# Side-chain chemistry of a minibinder against a DUF2190 family protein

A surface that mixes charged groups with small polar and nonpolar residues poses a difficult chemical problem. Its polar atoms are already satisfied by water, so a binder must replace the hydrogen bonds it displaces while finding enough nonpolar surface to bury. The site considered here spans strands and loops of a DUF2190 family protein from Planctomycetota, possibly one domain of the full protein.

Target sequence: MTRIGDESLARFDHGRKSAIGTTAVQLTTSSMHAPRGVQIKAAVGNSGTVYVGNSDVTAGAADATDGFPLAAGDALFVPIDDPSKIFLVGSAAGQVVHFVVV

Starting minibinder, 93 residues: SNREYARFKGKSAEELAEMVLKASDKEAAKVLDQIQQYLLDNDKELFKKFVKLAAKELKKRGLKKKLKLLKKFVSNAAEAIGDEEVKKAVKNA

Computed backbone of the complex, before any changes:
Amino acid sequence: MTRIGDESLARFDHGRKSAIGTTAVQLTTSSMHAPRGVQIKAAVGNSGTVYVGNSDVTAGAADATDGFPLAAGDALFVPIDDPSKIFLVGSAAGQVVHFVVV
Amino acid sequence: SNREYARFKGKSAEELAEMVLKASDKEAAKVLDQIQQYLLDNDKELFKKFVKLAAKELKKRGLKKKLKLLKKFVSNAAEAIGDEEVKKAVKNA
Repeated sequence: MTRIGDESLARFDHGRKSAIGTTAVQLTTSSMHAPRGVQIKAAVGNSGTVYVGNSDVTAGAADATDGFPLAAGDALFVPIDDPSKIFLVGSAAGQVVHFVVV
Repeated sequence: SNREYARFKGKSAEELAEMVLKASDKEAAKVLDQIQQYLLDNDKELFKKFVKLAAKELKKRGLKKKLKLLKKFVSNAAEAIGDEEVKKAVKNA
């Protein structure tokens, strides 16, 4: 497999998405290339759960569009080529996510 | 990244609202998201002023698409802050 990651390490980036609430939002609004993917971590201080999905993600249980749940401090690696394709919704107002792009 | 925040440092609520007014419809979502994240991190009182002023100016000028974007982008933050004037400005948009 081609070692694309060496080029991507020079373009490593990080970020934070705050005020995640009950309306689904993109992780980043601007498109950017993620050669390997995006590591997401729900802030340790979150009061609720952040659900990760695509544009139709919902919070909660027993819904076909329920996202992948991240409790406070949980992390997920998403092998997707662009962090703007990742959507987040919270079970409560004011949730925070940190991320790195590799 | 925090590098993009340099565009907003030191600007008034009026100057930040003008950036939204001048942005194309395509760029407005990006600019709104960046301004919001900067203000929530650095100056929540200025965020409140920005939201109220931007909503008023967009409504006054009939810029319905940007007003809808403003409402969509700031609704979570308005909910988290709990300021009634900000919530009202978002709902009345």

All structures and binding effects are model predictions, and experiments might show something different.

Initially, the binder's helix 2 places Asp33 by target Lys17 and Thr29, Gln37 by target Lys17 and Ser18, and Asp41 by target Arg16. Asn76, in helix 4, meets the target loop from Gly21 to Thr23. Every mutation is in the binder, and each design is made from and compared with the reference, the best-ranked design so far.

## 1. p.Leu40Tyr

With p.Leu40Tyr, the binder is predicted to bind more tightly. Leucine in helix 2 only grazes target Ser18 and Ala19, whereas tyrosine rests against both, its broad ring plausibly covering these small residues better. Binder Asp41 gains a hydrogen bond to target Ser18, although binder Asn76 loses one to the target Thr22 backbone. This design becomes the reference.

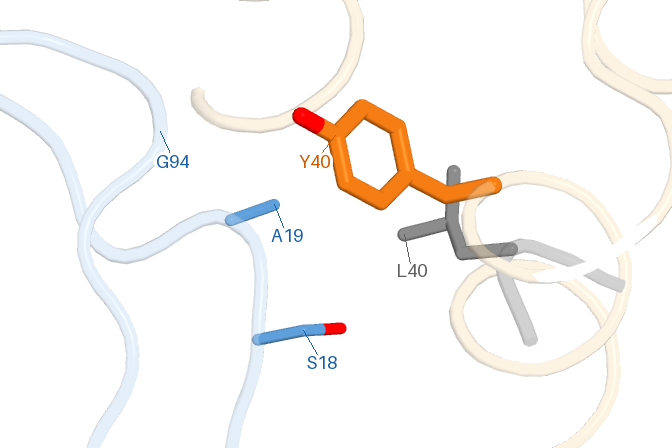
The p.Leu40Tyr site beside target Ser18, Ala19 and Gly94, with the old side chain gray, the new one orange and target residues blue. Only one of the repeated predictions is pictured each time, with dashes for its possible hydrogen bonds; the discussion ignores those that don't recur across predictions.

## 2. p.Asp41Asn, p.Ser75Gln, p.Ala77Arg and p.Glu79Ala

Combining p.Asp41Asn, p.Ser75Gln, p.Ala77Arg and p.Glu79Ala gives a design that ranks far worse and cannot be placed reliably on the target. Neutral asparagine cannot reproduce the salt bridge between binder Asp41 and target Arg16. That is a plausible cost, but the accompanying helix 4 mutations, all at lightly contacting positions, may contribute.

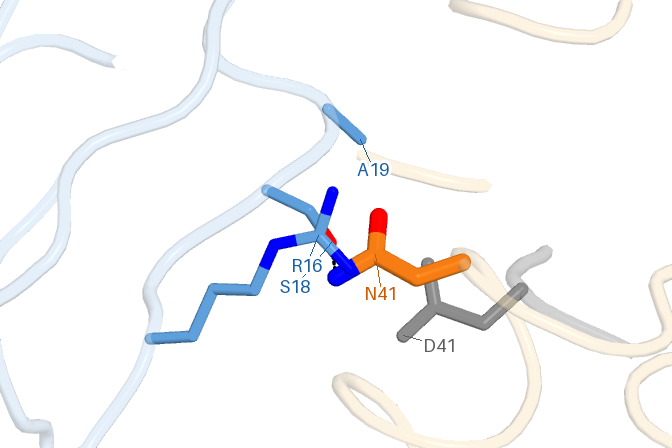
The p.Asp41Asn site with target Arg16, Ser18 and Ala19.

## 3. p.Asp33Asn, p.Tyr40Met, p.Lys72Arg and p.Ala80Lys

Computed binding falls sharply with p.Asp33Asn, p.Tyr40Met, p.Lys72Arg and p.Ala80Lys, and the binding geometry becomes uncertain. The binder gives up both the charge that pairs with target Lys17 and the ring that covers target Ser18 and Ala19. Either could matter more than the helix 4 mutations, where the original residues make little contact.

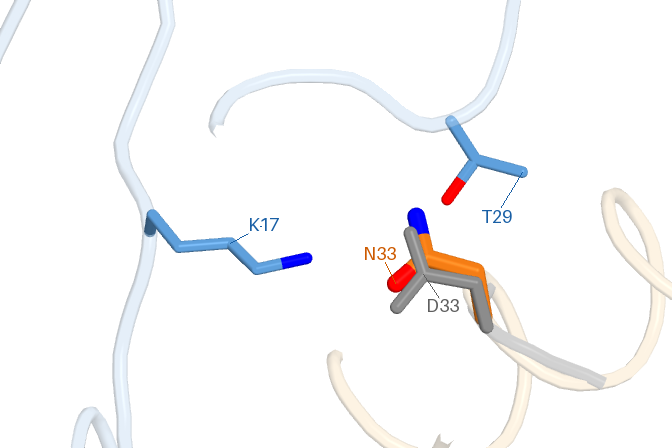
The p.Asp33Asn site, overlaid on the reference pose, with target Lys17 and Thr29.

## 4. p.Arg3His, p.Lys30Thr, p.Lys72Thr and p.Ala80Asn

The design carrying p.Arg3His, p.Lys30Thr, p.Lys72Thr and p.Ala80Asn ranks worse. In the binder's N-terminal loop, histidine fails to retain arginine's salt bridge to target Asp13. Binder Thr30 gains a hydrogen bond to target Thr29, and binder Asn80 settles against target Ala93 and Gly94. Added contacts evidently do not guarantee a better ranking.

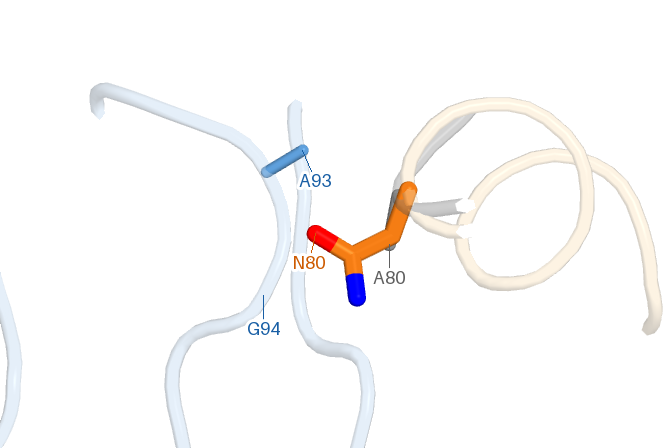
The p.Ala80Asn site with target Ala93 and Gly94.

## 5. p.Ala77Ser

After p.Ala77Ser, computed binding is essentially unchanged. Both small side chains merely brush target Ala19 from helix 4, and the added hydroxyl finds no target partner. Binder Glu79 gains contact with target Ala93, but the reference stays.

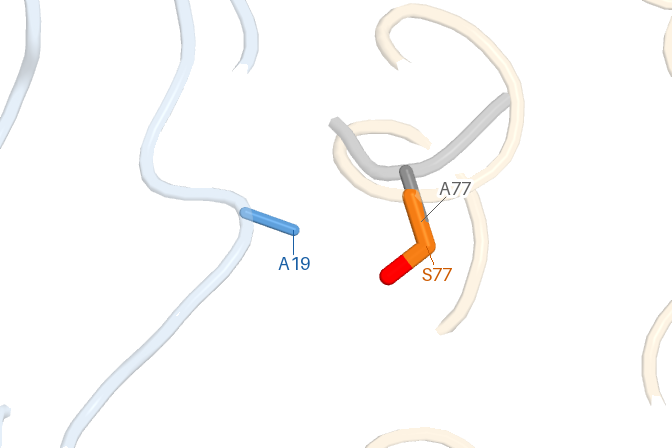
The p.Ala77Ser site with target Ala19.

## 6. p.Arg3Phe

The p.Arg3Phe design ranks about level with the reference and is not retained. Phenylalanine gives up the salt bridge to target Asp13 and only skims target Gly15 and Arg16, while the backbone of binder Ser1 gains a hydrogen bond to target Asp13. The bridge thus appears replaceable, which cautions against blaming its loss alone for design 4.

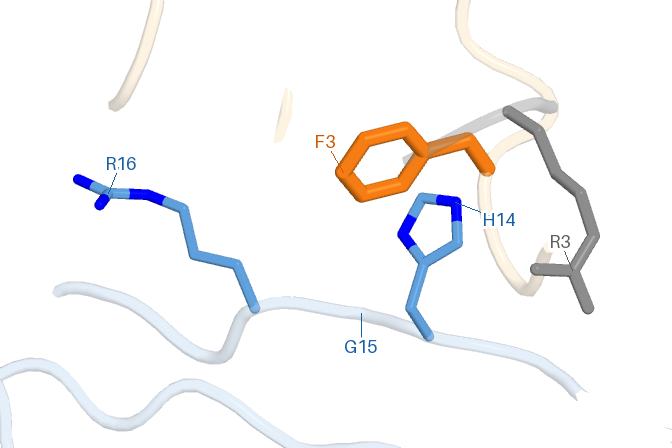
The p.Arg3Phe site with target His14, Gly15 and Arg16, the old binder overlaid on the new pose.

## 7. p.Arg3Lys, p.Lys9Glu, p.Gln37Asp and p.Phe73Leu

Together, p.Arg3Lys, p.Lys9Glu, p.Gln37Asp and p.Phe73Leu give a binder predicted to bind more weakly. Binder Asp37, shorter than glutamine, still bonds to the target Ser18 side chain but loses that residue's backbone and the contact with target Lys17. Binder Leu73 withdraws from target Thr29, and binder Lys3 has no stable partner. Reduced reach may be the common problem.

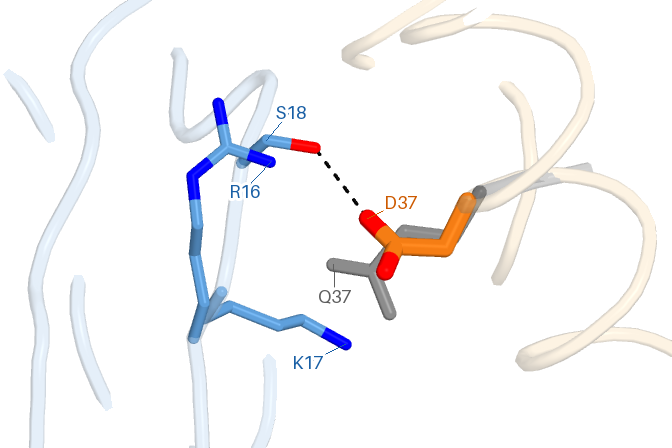
The p.Gln37Asp site with target Arg16, Lys17 and Ser18.

## 8. p.Ser1Thr, p.Arg3His, p.Gln37Asn and p.Tyr40Gly

A far worse ranking follows p.Ser1Thr, p.Arg3His, p.Gln37Asn and p.Tyr40Gly. Binder Asn37 forms hydrogen bonds with target Arg16 and Ser18 but no longer lies against target Lys17, and the salt bridge from binder position 3 disappears. Glycine strips away the cover over target Ser18 and Ala19 and may loosen helix 2, a likely but unisolated cost.

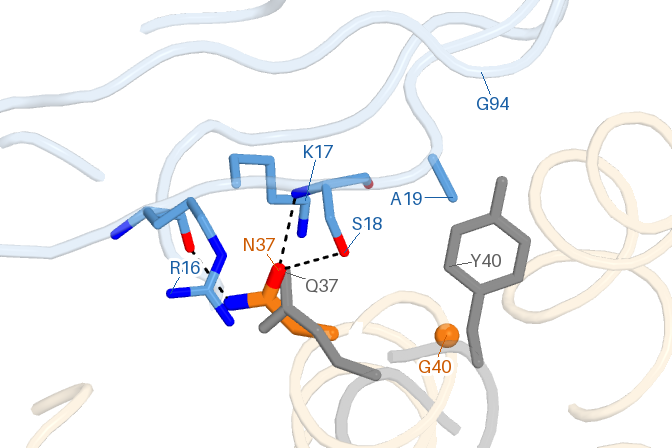
The p.Gln37Asn and p.Tyr40Gly sites with target Arg16, Lys17, Ser18 and Ala19.

## 9. p.Asn2Val and p.Lys30Leu

Computed binding goes up with p.Asn2Val and p.Lys30Leu. Where asparagine only brushes target Arg16, binder Val2 nestles against target Met32 and Phe99, a nonpolar patch suited to its branched hydrocarbon, and its backbone bonds to target Asp13. Binder Arg3 also engages target His14. Position 30 remains marginal, so the contacts point to valine, without isolating it. Both mutations enter the reference.

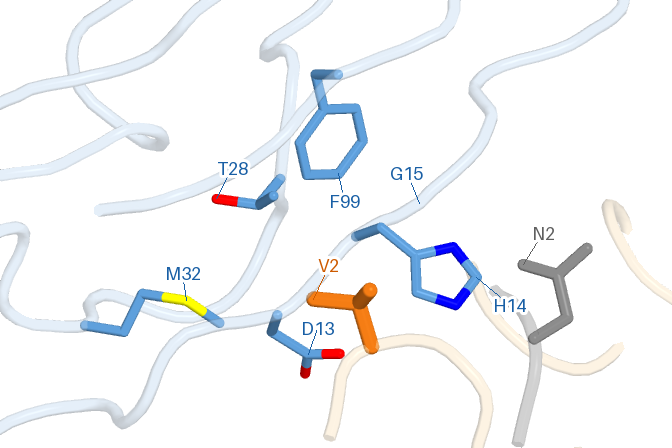
The p.Asn2Val site with target Asp13, His14, Met32 and Phe99, the old binder overlaid on the new pose.

## 10. p.Arg3Lys, p.Leu30Lys, p.Asp41Glu and p.Phe73Arg

With p.Arg3Lys, p.Leu30Lys, p.Asp41Glu and p.Phe73Arg, the design ranks far worse and has no dependable modelled position. Glutamate keeps the charge of binder Asp41 but may be too long to engage target Arg16 and Ser18 in the same way. Arginine also replaces the ring lying against target Thr29, so no single cause can be assigned.

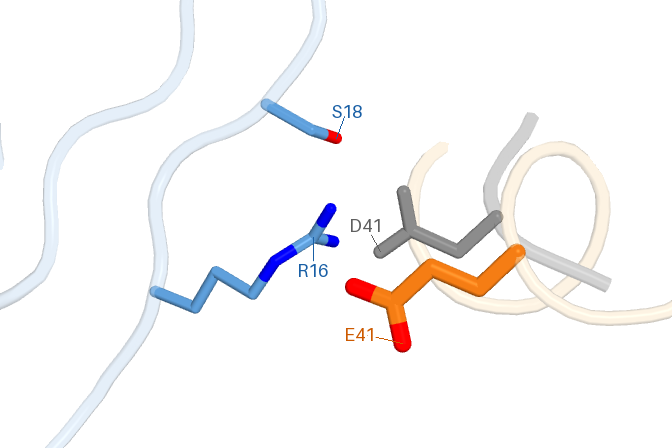
The p.Asp41Glu site, overlaid on the reference pose, with target Arg16 and Ser18.

## 11. p.Ser1Thr, p.Val2Leu, p.Asp33Gly and p.Glu79Asp

The mutations p.Ser1Thr, p.Val2Leu, p.Asp33Gly and p.Glu79Asp yield a binder predicted to bind far more weakly, in an uncertain orientation. All alter contacting residues. Glycine removes the carboxylate serving target Lys17 and Thr29, aspartate may fall short of target Thr22, and leucine may fit differently against target Met32 and Phe99.

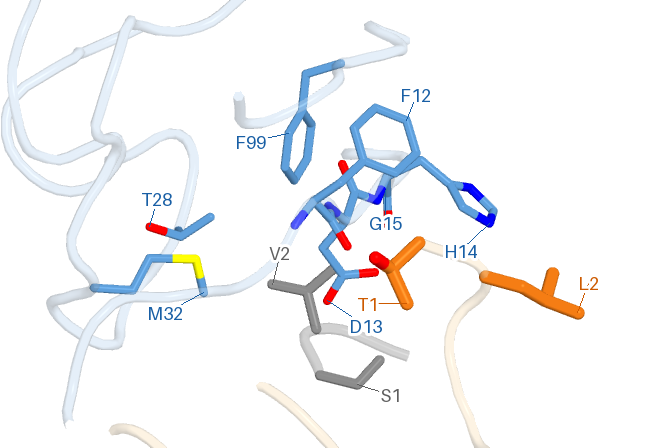
The p.Val2Leu and p.Ser1Thr sites, overlaid on the reference pose, with target Asp13, His14, Met32 and Phe99.

## 12. p.Ala77Glu

On its own, p.Ala77Glu lowers computed binding. Glutamate makes fuller contact with target Ala19, whose methyl group offers its charge no partner. Elsewhere, binder Asp33 loses its salt bridge to target Lys17, and binder Arg3 loses a hydrogen bond to target His14. Since serine is tolerated here, the larger, charged side chain may displace the binder.

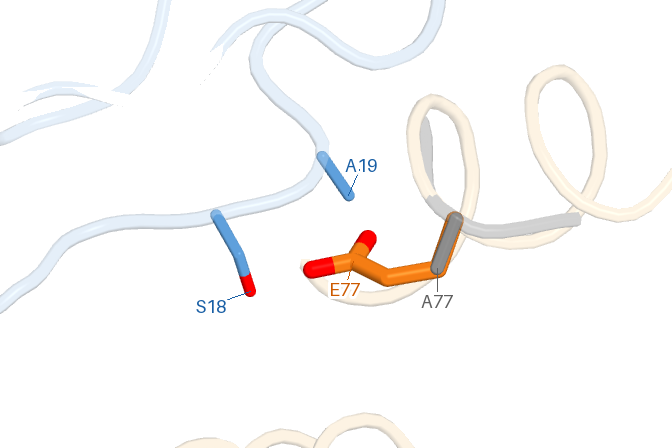
The p.Ala77Glu site with target Ser18 and Ala19.

## 13. p.Asp33Trp and p.Asp41Glu

Pairing p.Asp33Trp with p.Asp41Glu ranks far worse, and no trustworthy complex emerges. Both salt-bridging aspartates of helix 2 change at once. Bulky, neutral tryptophan cannot form a salt bridge with target Lys17, and glutamate may misplace the charge facing target Arg16.

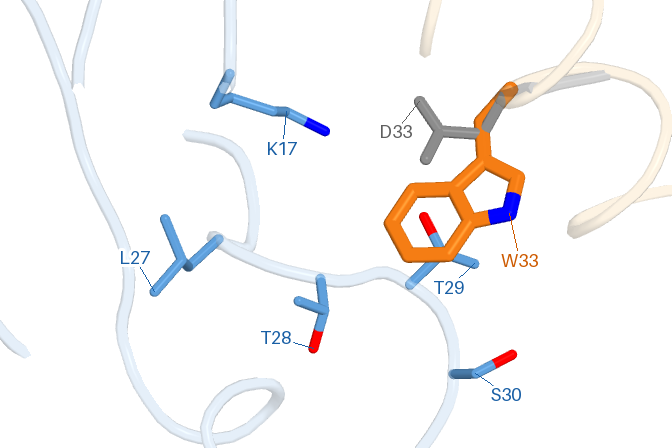
The p.Asp33Trp site, overlaid on the reference pose, with target Lys17, Leu27, Thr28, Thr29 and Ser30.

## 14. p.Leu67Gly

Computed binding drops steeply with p.Leu67Gly, leaving the binder's placement unresolved. Binder Leu67 has no persistent target contact, so the interface does not explain this result. Replacing leucine with flexible glycine may destabilize helix 4 or the fold around it.

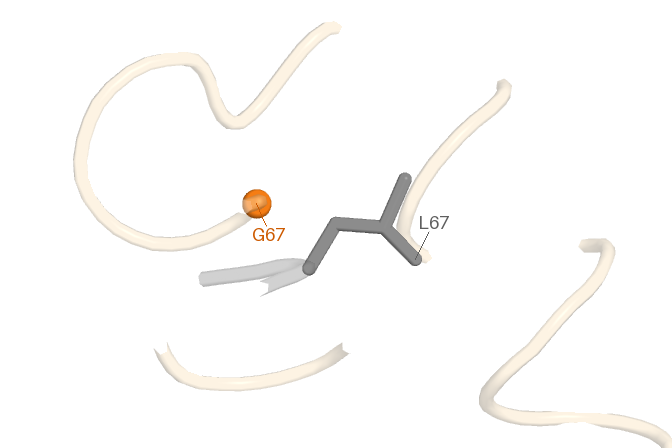
The p.Leu67Gly site, overlaid on the reference pose, with no target residue near enough to be drawn.

## 15. p.Arg3Lys, p.Gln36Ser, p.Gln37Glu and p.Phe73Tyr

The design with p.Arg3Lys, p.Gln36Ser, p.Gln37Glu and p.Phe73Tyr is predicted to bind more tightly. Binder Lys3 trades arginine's contacts with target Asp13 and His14 for hydrogen bonds to the backbones of target Arg16 and Leu27. It also lies against target Phe99, despite the like charge of target Lys17 nearby. Binder Val2 gains a backbone-to-backbone bond with target His14.

Binder Glu37 keeps glutamine's length and contact with target Lys17, adds a complementary charge and bonds to target Ser18. Binder Ser36 makes no lasting contact, and binder Tyr73 only a faint one. Lys3 also appears in designs 7 and 10, so any benefit probably depends on context. The whole set passes into the reference.

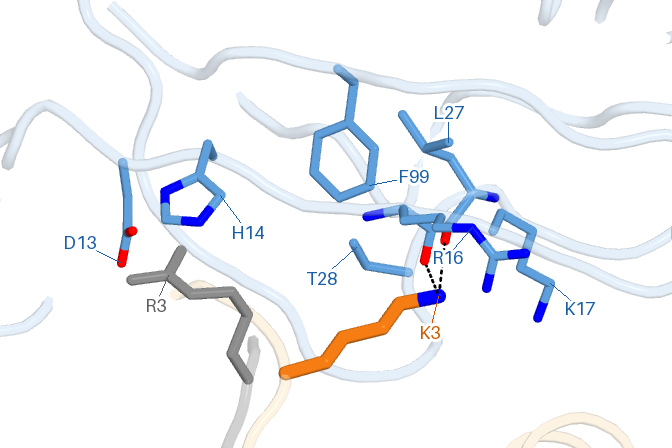
The p.Arg3Lys site with target Asp13, His14, Arg16, Lys17, Leu27 and Phe99.

## 16. p.Val2Asn

Reverting position 2 through p.Val2Asn ranks far worse. Asparagine keeps none of valine's contacts with target Asp13, His14, Met32 and Phe99, and neighbouring binder Ser1 and Lys3 lose hydrogen bonds too. This isolated mutation suggests that valine's nonpolar contact holds the whole N-terminal segment in place.

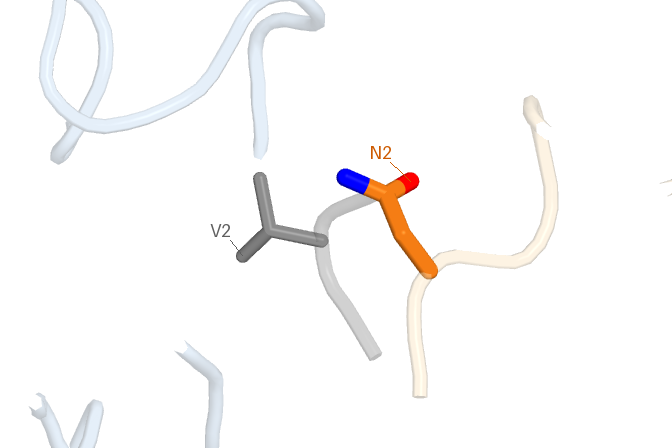
The p.Val2Asn site, the old binder overlaid on the new pose, with no target residue near enough to be drawn.

## 17. p.Val2Ala, p.Leu30Phe, p.Tyr73Gly and p.Glu79Arg

Under p.Val2Ala, p.Leu30Phe, p.Tyr73Gly and p.Glu79Arg, computed binding goes far down and the docking is unreliable. Alanine offers less surface to target Met32 and Phe99, while arginine reverses the charge of the glutamate that bonds to target Thr22. The mutations at binder positions 30 and 73 may additionally disturb the fit around target Thr29.

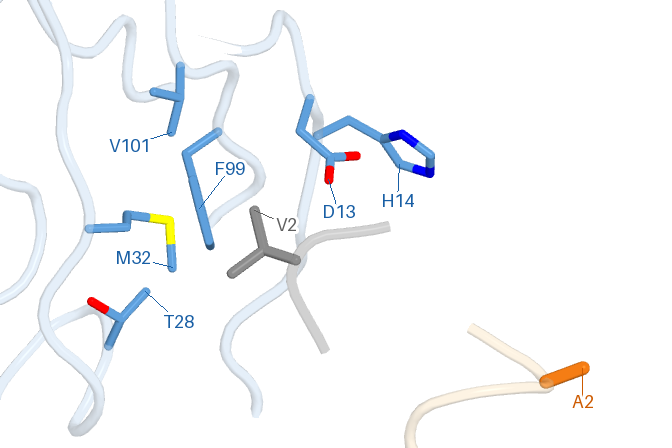
The p.Val2Ala site, overlaid on the reference pose, with target Asp13, His14, Met32, Phe99 and Val101.

## 18. p.Ala77Val and p.Glu79Val

Introducing p.Ala77Val and p.Glu79Val gives a binder predicted to bind far more weakly. Position 77 remains in slight contact with target Ala19. Binder Val79, however, cannot reproduce glutamate's hydrogen bonds to the backbone and side chain of target Thr22, and only grazes target Ala93. That loss is the likelier cause, though valines may also strain helix 4.

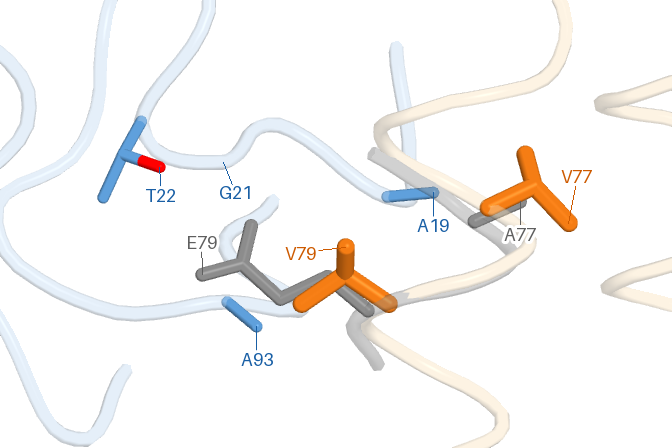
The p.Glu79Val and p.Ala77Val sites with target Ala19, Gly21, Thr22 and Ala93.

## 19. p.Val2Asn and p.Tyr40Val

The combination of p.Val2Asn and p.Tyr40Val ranks far worse. Binder Asn2 again disengages, and binder Val40 scarcely reaches target Ala19, while binder Ser75 gains a hydrogen bond to target Thr23. Since p.Val2Asn alone incurs a large predicted loss, the cost of removing tyrosine remains unclear.

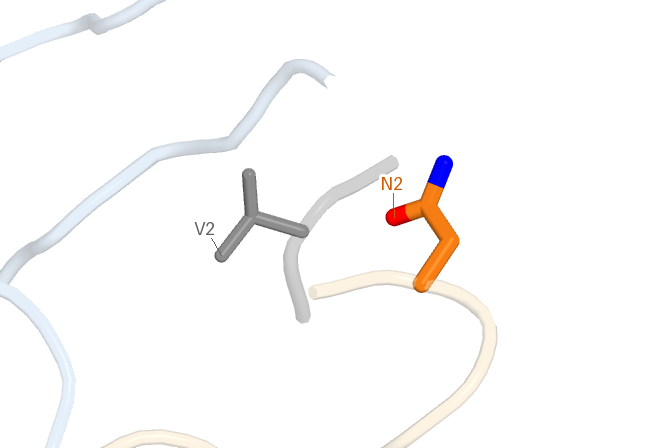
The p.Val2Asn site, the old binder overlaid on the new pose, with no target residue close enough to appear.

## The resulting binder

Design 15 is the best overall, ranking far better than the start with a confidently predicted interface. It carries p.Asn2Val, p.Arg3Lys, p.Lys30Leu, p.Gln36Ser, p.Gln37Glu, p.Leu40Tyr and p.Phe73Tyr.

Final sequence: SVKEYARFKGKSAEELAEMVLKASDKEAALVLDQISEYLYDNDKELFKKFVKLAAKELKKRGLKKKLKLLKKYVSNAAEAIGDEEVKKAVKNA

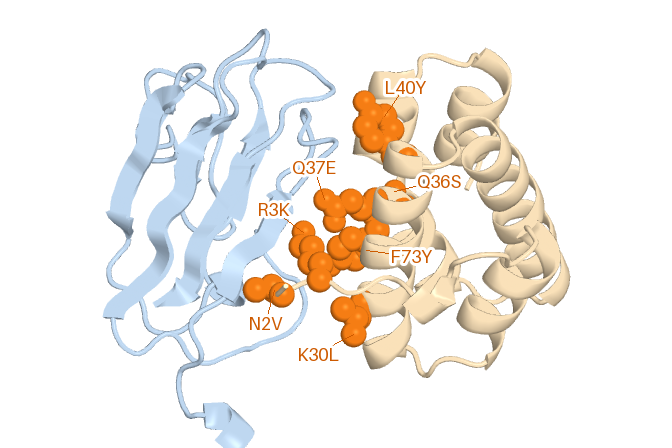
The final complex, with the target pale blue, the binder pale orange and side chains differing from the start as orange spheres.

## What the target wants from a binder

The predictions favor a compact nonpolar side chain, valine, at binder position 2, set against target Met32 and Phe99 while the terminal backbone bonds to target Asp13 and His14. In this setting, binder Lys3 can reach the target backbone.

Along helix 2, they favor acidic residues facing the target's basic strand: binder Asp33 by target Lys17, Glu37 by target Lys17 and Ser18, and Asp41 by target Arg16. This evidence comes mainly from combined mutations. Support is more direct for tyrosine over leucine at binder position 40, covering target Ala19.

On helix 4, the modelled interface uses the polar side chains of binder Asn76 and Glu79 to hold target Thr22 and Thr23, with a small residue at position 77. The predictions argue against asparagine at binder position 2, glutamate at 77 and glycine at 67 and, less conclusively, against neutralizing or resizing the interface carboxylates.